A lone tryptophan stands out on the face this minibinder covers. It lies on a helix of the target, a PIN-family toxin component of a toxin-antitoxin system from Chryseotalea sp. WA131a, and oily and acidic side chains surround it. PIN domains are typically ribonucleases.

Target sequence: MMKRNFFVFDTNALISAFLVKNSTSDKAFRKAIERGALAISEAAITEFLEVLWRPKFDAYFTPEERIEIIKEVERYAVTFSASEHINASTDPDDNLFLELALAANADCIISGDPHLRTLHPFRGIPIYSASDFLRLF

Starting binder sequence: PPPPPISEDEFRIIFILLSIIAVFIEKGEDLDEPEPILRKLLKKVKSTKTPNPVEKIILITLLERLLELVERKKEER

Predicted complex (target, then binder):
């Protein structure tokens, strides 16, 4: 019986996937949706939307392009409800991805954030950079 | 009785509508005061139950961001 694969991207990894076509982050996102689905939660999508609409991204995305990015993410995502509270990272914004990964029984977390990366492996869940994910998965 | 949840087809239609509105607001093309339409839709989405809370979060956020864009465009005149 084949298990469906689930992948957790932290917010910056996911936004990076849409900044430059054929970048390492874009390739990682494409591989993840080819091999399975994105895992998301209320907390993860809330942070993604907040960050995506920050003014620093006005140079890269129009409002329409941001809407298209959200459509793309939603199309390939499966929603999970995290029930376990995790306090493993000093950055509370990182713990939501650990909680999501546990709820989804995720195959890995894709992140370039050193606070998350130093927790690898987190309760058996690997935490890869985008380049490591492309190489190892 | 509670209103029915937003269907998958309705969600897609709303996404298309918001994409079109975003283009018109950004280009300065007028939907003849889209602010009241966006506010009415926001009120409806907030009051509607949805089995998928991520979809509701997405719609509310997009509506709020488009309302902010309308305000900015009005101030630029």
């Amino acid at each position: 019986m084949m298990k469906r694969n689930f992948f957790v991207f932290d917010t910056n990894a996911l936004i990076s996937a849409f900044l430059v076509k054929n970048s390492t982050s874009d390739k990682a996102f494409r591989k993840a949706i080819e091999r399975g689905a994105l895992a998301i939660s209320e907390a993860a999508i809330t942070e993604f939307l907040e960050v995506l609409w920050r003014p620093k991204f006005d140079a890269y995305f129009t409002p329409e392009e941001r809407i298209e990015i959200i459509k793309e993410v939603e199309r390939y995502a499966v929603t999970f409800s995290a029930s376990e509270h995790i306090n493993a990272s000093t950055d509370p914004d990182d713990n939501l991805f650990l909680e999501l990964a546990l709820a989804a029984n995720a195959d890995c977390i894709i992140s370039g954030d050193p606070h998350l990366r130093t927790l690898h492996p987190f309760r058996g869940i690997p935490i890869y950079s985008a380049s490591d994910f492309l190489r190892l998965f | 009785p509670p209103p029915p949840p937003i269907s998958e087809d309705e969600f897609r239609i709303i996404f298309i509508l918001l994409s079109i509105i975003a283009v018109f607001i950004e280009k300065g093309e007028d939907l003849d005061e889209p602010e009241p339409i966006l506010r009415k839709l926001l009120k409806k989405v907030k009051s509607t139950k949805t089995p998928n809370p991520v979809e509701k979060i997405i719609l509310i956020t997009l509506l709020e961001r488009l309302l902010e864009l309308v305000e900015r465009k009005k101030e630029e005149r």

The tryptophan is W53 of the target. At the start, the binder's L62 and R65, both on helix 3, pack against it. Helix 1 lies along target residues P63 to E74, while helix 3 also reaches I40, I45 and T79. Every structure and outcome below is computed; no experiment has tested any of them.

## E26R

Could E26R boost the avidity of the binder for the target? E26, on helix 1 of the binder, packs on the target's P63, with the acidic E64 next door.

Yes, it likely boosts binding, and R26 joins the working design. The new side chain packs on T62 and E64 and forms a salt bridge with E64. Swapping a negative charge for a positive one beside an acidic residue probably explains the gain.

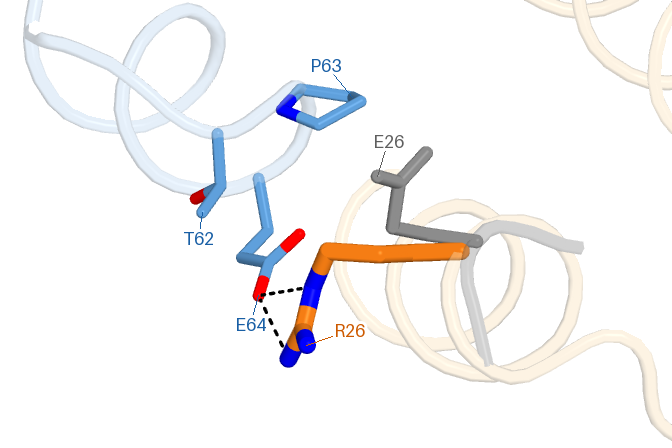
Close-up of E26R with target residues T62, P63 and E64; the old side chain is gray, the new one orange and the target blue. Only one of the repeated predictions is pictured each time, with dashes for its possible hydrogen bonds; the text counts only contacts that most of the models share.

## V54R

Is V54R tolerated without loss of affinity? V54, on helix 3, packs on the target's I40, I45 and T79.

No, much affinity is predicted to be lost, and V54 stays. R54 does gain a salt bridge with E74 and an H-bond to T79, but it gives up I40, and the binder's I57 loses I45. Placing a charge in an oily pocket probably costs more than the new polar contacts return.

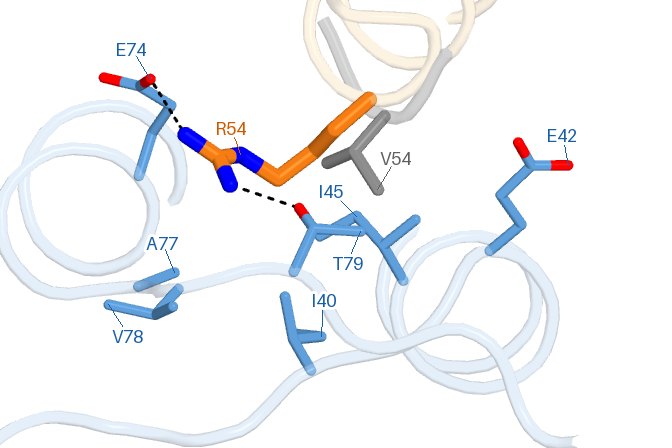
Close-up of V54R with target residues I40, E42, I45, E74, A77, V78 and T79.

## V23A with V54M

Predict the direction in which V23A and V54M together shift affinity for the target. V23, on helix 1, packs on E64; V54 fills the pocket of I40, I45 and T79.

Sharply downward; affinity likely drops, and neither substitution is kept. A23 hardly reaches E64. M54 keeps all of its predecessor's contacts and adds S41, yet F11, P53 and I57 each lose a contact. The longer methionine may push helix 3 out of place, though this pair alone can't separate the two effects.

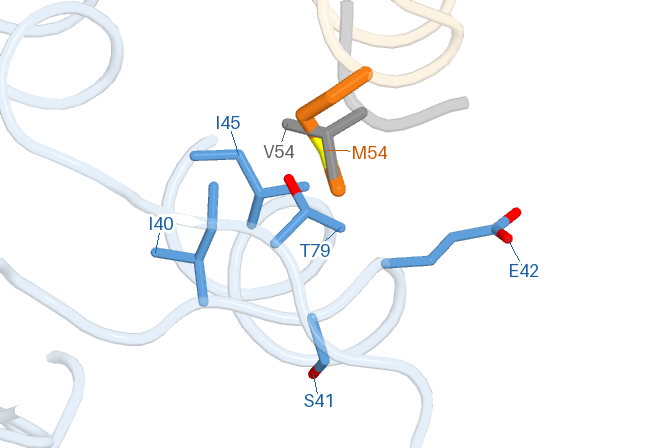
Close-up of V54M with target residues I40, S41, E42, I45 and T79.

## F11N with A22Y

Could F11N and A22Y boost the avidity of the binder for the target? Both sit on helix 1: F11 packs on E74, and A22 nestles against P63 and E64.

No, the pair likely reduces binding severely, and the working design is unchanged. The model settles on no reliable placement for either new side chain, so there are no contacts to interpret. Tyrosine is far bulkier than alanine, and crowding at 22 is one plausible cause.

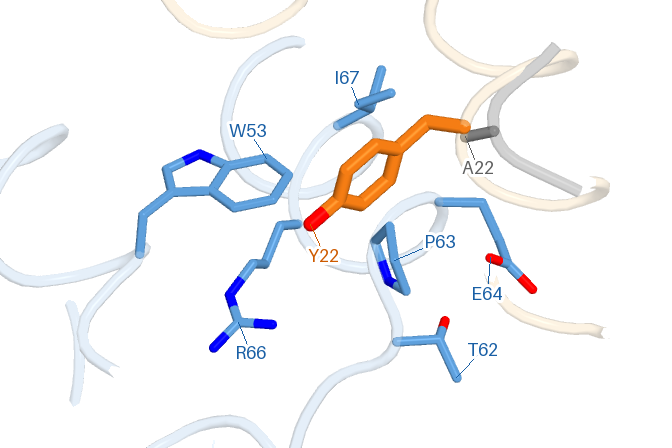
Close-up of A22Y, laid onto the earlier design's pose, with target residues W53, T62, P63, E64, R66 and I67.

## F15Y

Is F15Y tolerated without loss of affinity? F15, on helix 1, packs on the target's I67, I70 and K71.

Yes, it is tolerated, with predicted affinity about unchanged; with no gain, F15 remains. Y15 still packs on I67 and K71 but loses I70. Keeping the aromatic ring probably preserves most of what the position offers.

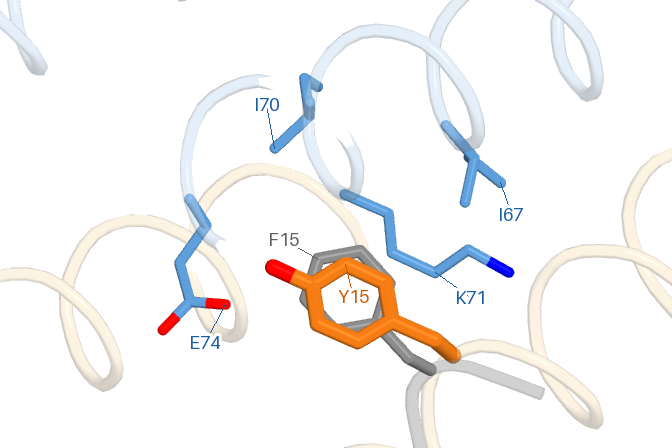
Close-up of F15Y with target residues I67, I70, K71 and E74.

## A22V

Predict the direction in which A22V shifts affinity for the target. A22 touches P63 and E64, and this time it changes alone.

Far downward; affinity likely drops, and A22 stays. V22 trades P63 for I67, while its neighbors suffer: S19 loses an H-bond to E68, V23 its packing on E64, and R26 its packing on T62. Even a little extra bulk seems to disturb this close-fitting stretch of helix 1.

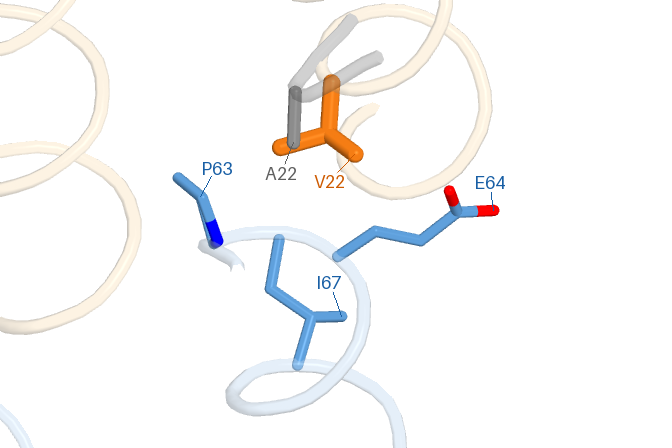
Close-up of A22V with target residues P63, E64 and I67.

## P53H with I58V

Could P53H and I58V boost the avidity of the binder for the target? Both are on helix 3. P53 packs on E42, and I58 packs on I45, I70 and E74.

No, together they likely reduce binding by a wide margin, and both are dropped. H53 has only a marginal contact with E42. V58 touches L49 instead of its three former partners, and F11, V54 and I57 each lose a contact. The shorter valine probably fills the oily pocket less well, but the share of each substitution is unknown.

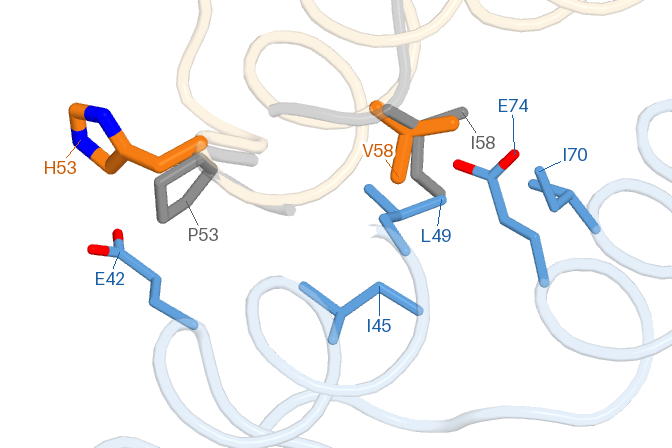
Close-up of I58V and P53H with target residues E42, I45, L49, I70 and E74.

## F15Q

Is F15Q tolerated without loss of affinity? F15 still packs on I67, I70 and K71.

No, a large loss of affinity is predicted, and F15 is retained. Q15 keeps only K71, and V54 loses I40. A polar amide is likely a poor replacement for an oily side chain facing two isoleucines.

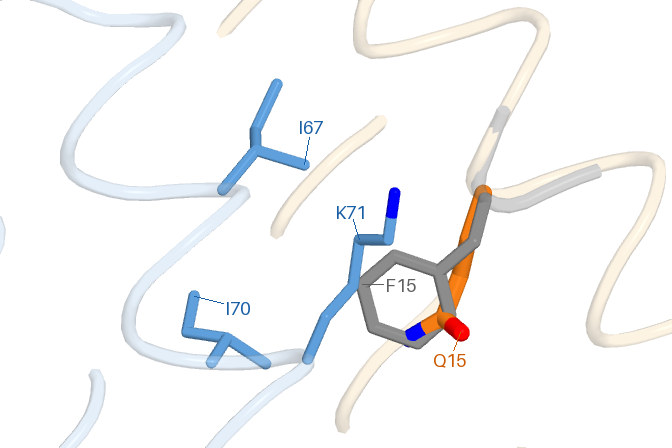
Close-up of F15Q with target residues I67, I70 and K71.

## F11W with F15I

Predict the direction in which F11W and F15I together shift affinity for the target. F11 packs on E74; F15 packs on I67, I70 and K71.

Neither direction; affinity is likely about unchanged, so the working design stands. W11 still packs on E74. I15 keeps only K71, and L66 loses I67. I15 has the same direct contact as the failed Q15, so its oily character may be what matters, although F11W could be masking a cost.

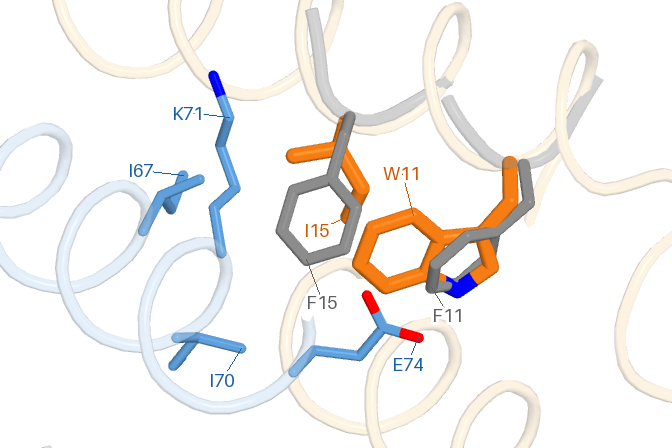
Close-up of F15I and F11W with target residues I67, I70, K71 and E74.

## L62F

Could L62F boost the avidity of the binder for the target? L62, on helix 3, packs on W53, I67 and I70.

No, it likely reduces binding greatly, and L62 stays for now. F62 has no dependable modelled position. An aromatic ring is perhaps too large for the space between these residues.

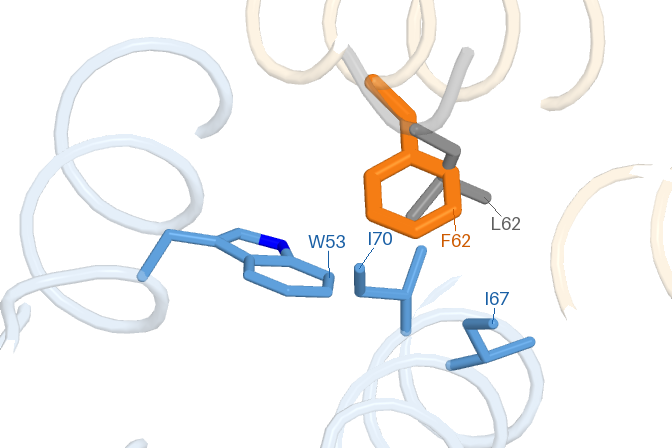
Close-up of L62F with target residues W53, I67 and I70.

## F11M with V23P

Is the pair F11M and V23P tolerated without loss of affinity? F11 packs on E74 and V23 on E64, both from helix 1.

No, affinity is predicted to fall steeply, and both substitutions are discarded. Neither new side chain is placed with any certainty. Proline commonly disrupts the middle of a helix, which makes V23P the likelier culprit, but the pair doesn't prove it.

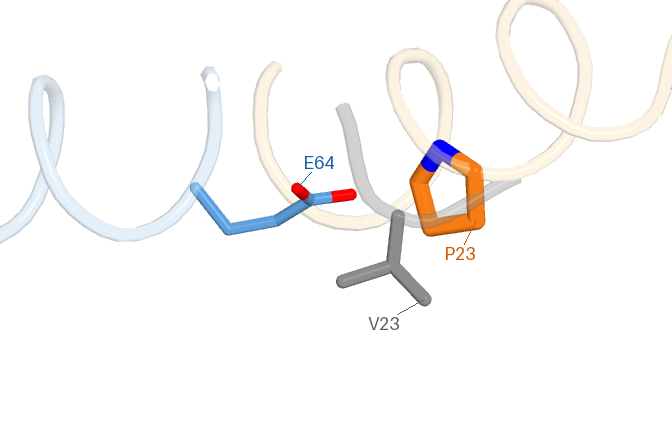
Close-up of V23P with target residue E64.

## S19K with L62T

Predict the direction in which S19K and L62T together shift affinity for the target. S19, on helix 1, makes an H-bond to E68; L62 packs on W53, I67 and I70.

Upward; affinity likely rises, and both enter the working design. K19 forms a salt bridge with E68 and packs on E64 and I67. T62 keeps only I67, while N52 gains an H-bond to T79. The lysine's charge suits this acidic stretch and may outweigh the packing lost at 62, though the two are never tested apart.

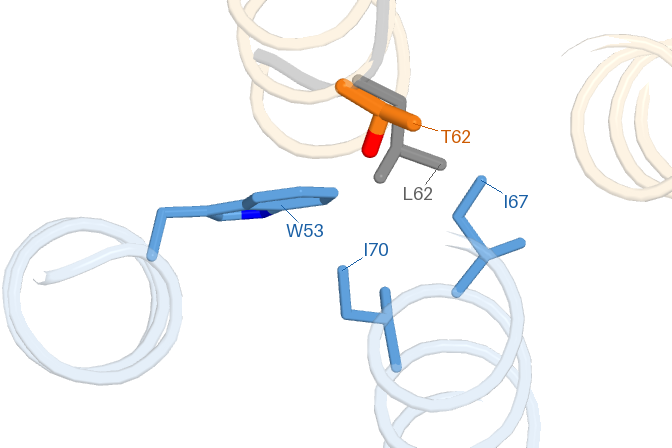
Close-up of L62T with target residues W53, I67 and I70.

## P53A with L66K

Could P53A and L66K boost the avidity of the binder for the target? On helix 3, P53 packs on E42 and L66 on I67.

No, they likely reduce binding heavily, and both are rejected. Neither new side chain has a trustworthy position. A charged lysine is a doubtful partner for I67, but P53A may contribute too.

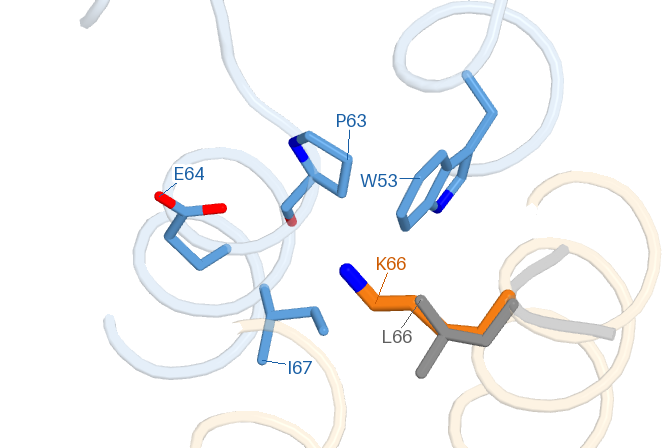
Close-up of L66K, laid onto the earlier design's pose, with target residues W53, P63, E64 and I67.

## F15M with P36K

Is the pair F15M and P36K tolerated without loss of affinity? F15 packs on I67, I70 and K71; P36, on helix 2, has no steady contact with the target.

Yes, and predicted affinity even improves, so both are carried forward. M15 keeps I70 and K71, and K36 still has no steady contact. E55 now packs on E74, but R26 loses its packing on E64 and N52 its H-bond to T79. These mixed changes don't clearly explain the gain.

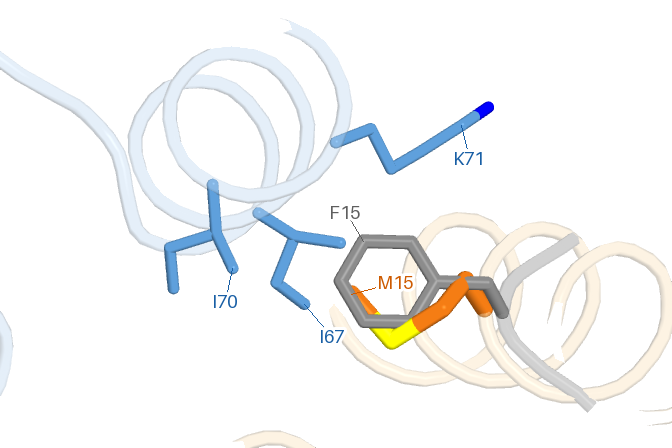
Close-up of F15M with target residues I67, I70 and K71.

## A22R with E55N

Predict the direction in which A22R and E55N together shift affinity for the target. A22 packs on P63 and E64; E55, on helix 3, packs on E74 despite their like charges.

Strongly downward; affinity likely drops, and neither is adopted. Both new side chains lack a reliable pose. Arginine's size probably outweighs any attraction to E64, in keeping with the loss from A22V alone.

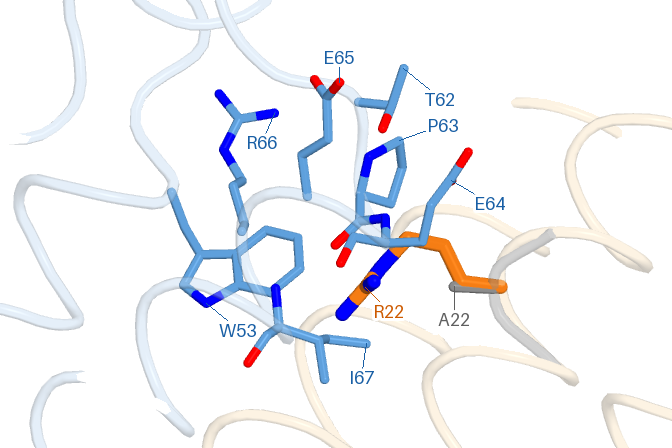
Close-up of A22R, laid onto the earlier design's pose, with target residues W53, T62, P63, E64, E65, R66 and I67.

## V23A with E55Q

Could V23A and E55Q boost the avidity of the binder for the target? V23 packs on E64, and E55 sits against the like-charged E74.

No, binding likely stays about level, so the working design keeps V23 and E55. A23 has little contact with E64, while Q55 makes an H-bond to E74. Relief of the charge clash may offset the lost packing, but the pair can't show this.

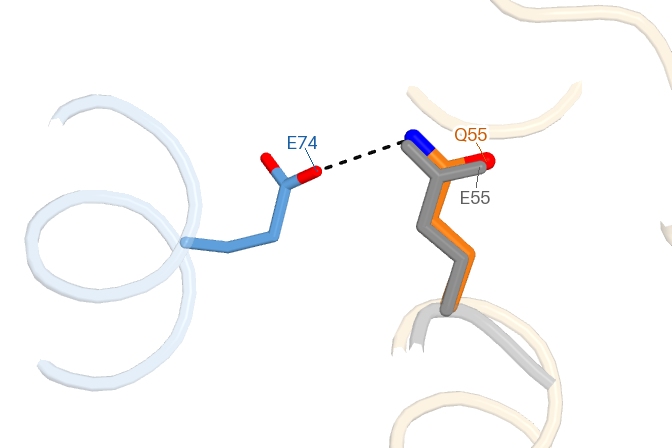
Close-up of E55Q with target residue E74.

## What this target wants

The best design overall carries E26R, S19K, L62T, F15M and P36K, and its predicted affinity is far better than the starting binder's.

Final binder sequence: PPPPPISEDEFRIIMILLKIIAVFIRKGEDLDEPEKILRKLLKKVKSTKTPNPVEKIILITTLERLLELVERKKEER

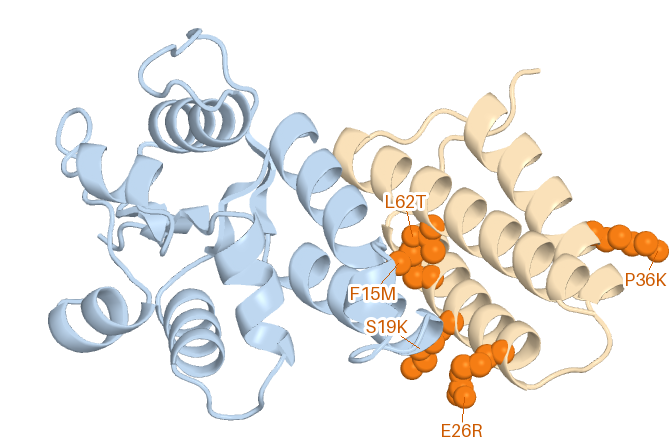
The whole final complex, with the target pale blue, the binder pale orange and the side chains that differ from the start as orange spheres.

The predictions favor a binder that pairs oily contacts with well-placed positive charge. On helix 1, a basic residue at 26 suits E64, and lysine at 19 suits E68, though the latter was tried only alongside L62T. Position 22 favors small alanine: valine alone is predicted to cost much, and both pairs with a larger residue there also fail. Position 15 accepts phenylalanine, tyrosine and probably isoleucine or methionine, but not glutamine.

On helix 3, valine at 54 suits the pocket of I40, I45 and T79. Arginine fails there, and methionine probably does too, since V23A is also part of a pair that holds level. Position 62 disfavors phenylalanine but accepts threonine alongside S19K. Keeping P53, I58 and L66 is the cautious choice, because their replacements were tried only in failing pairs. Above all, the predictions warn against added bulk at 22 and charge in the oily pocket at 54.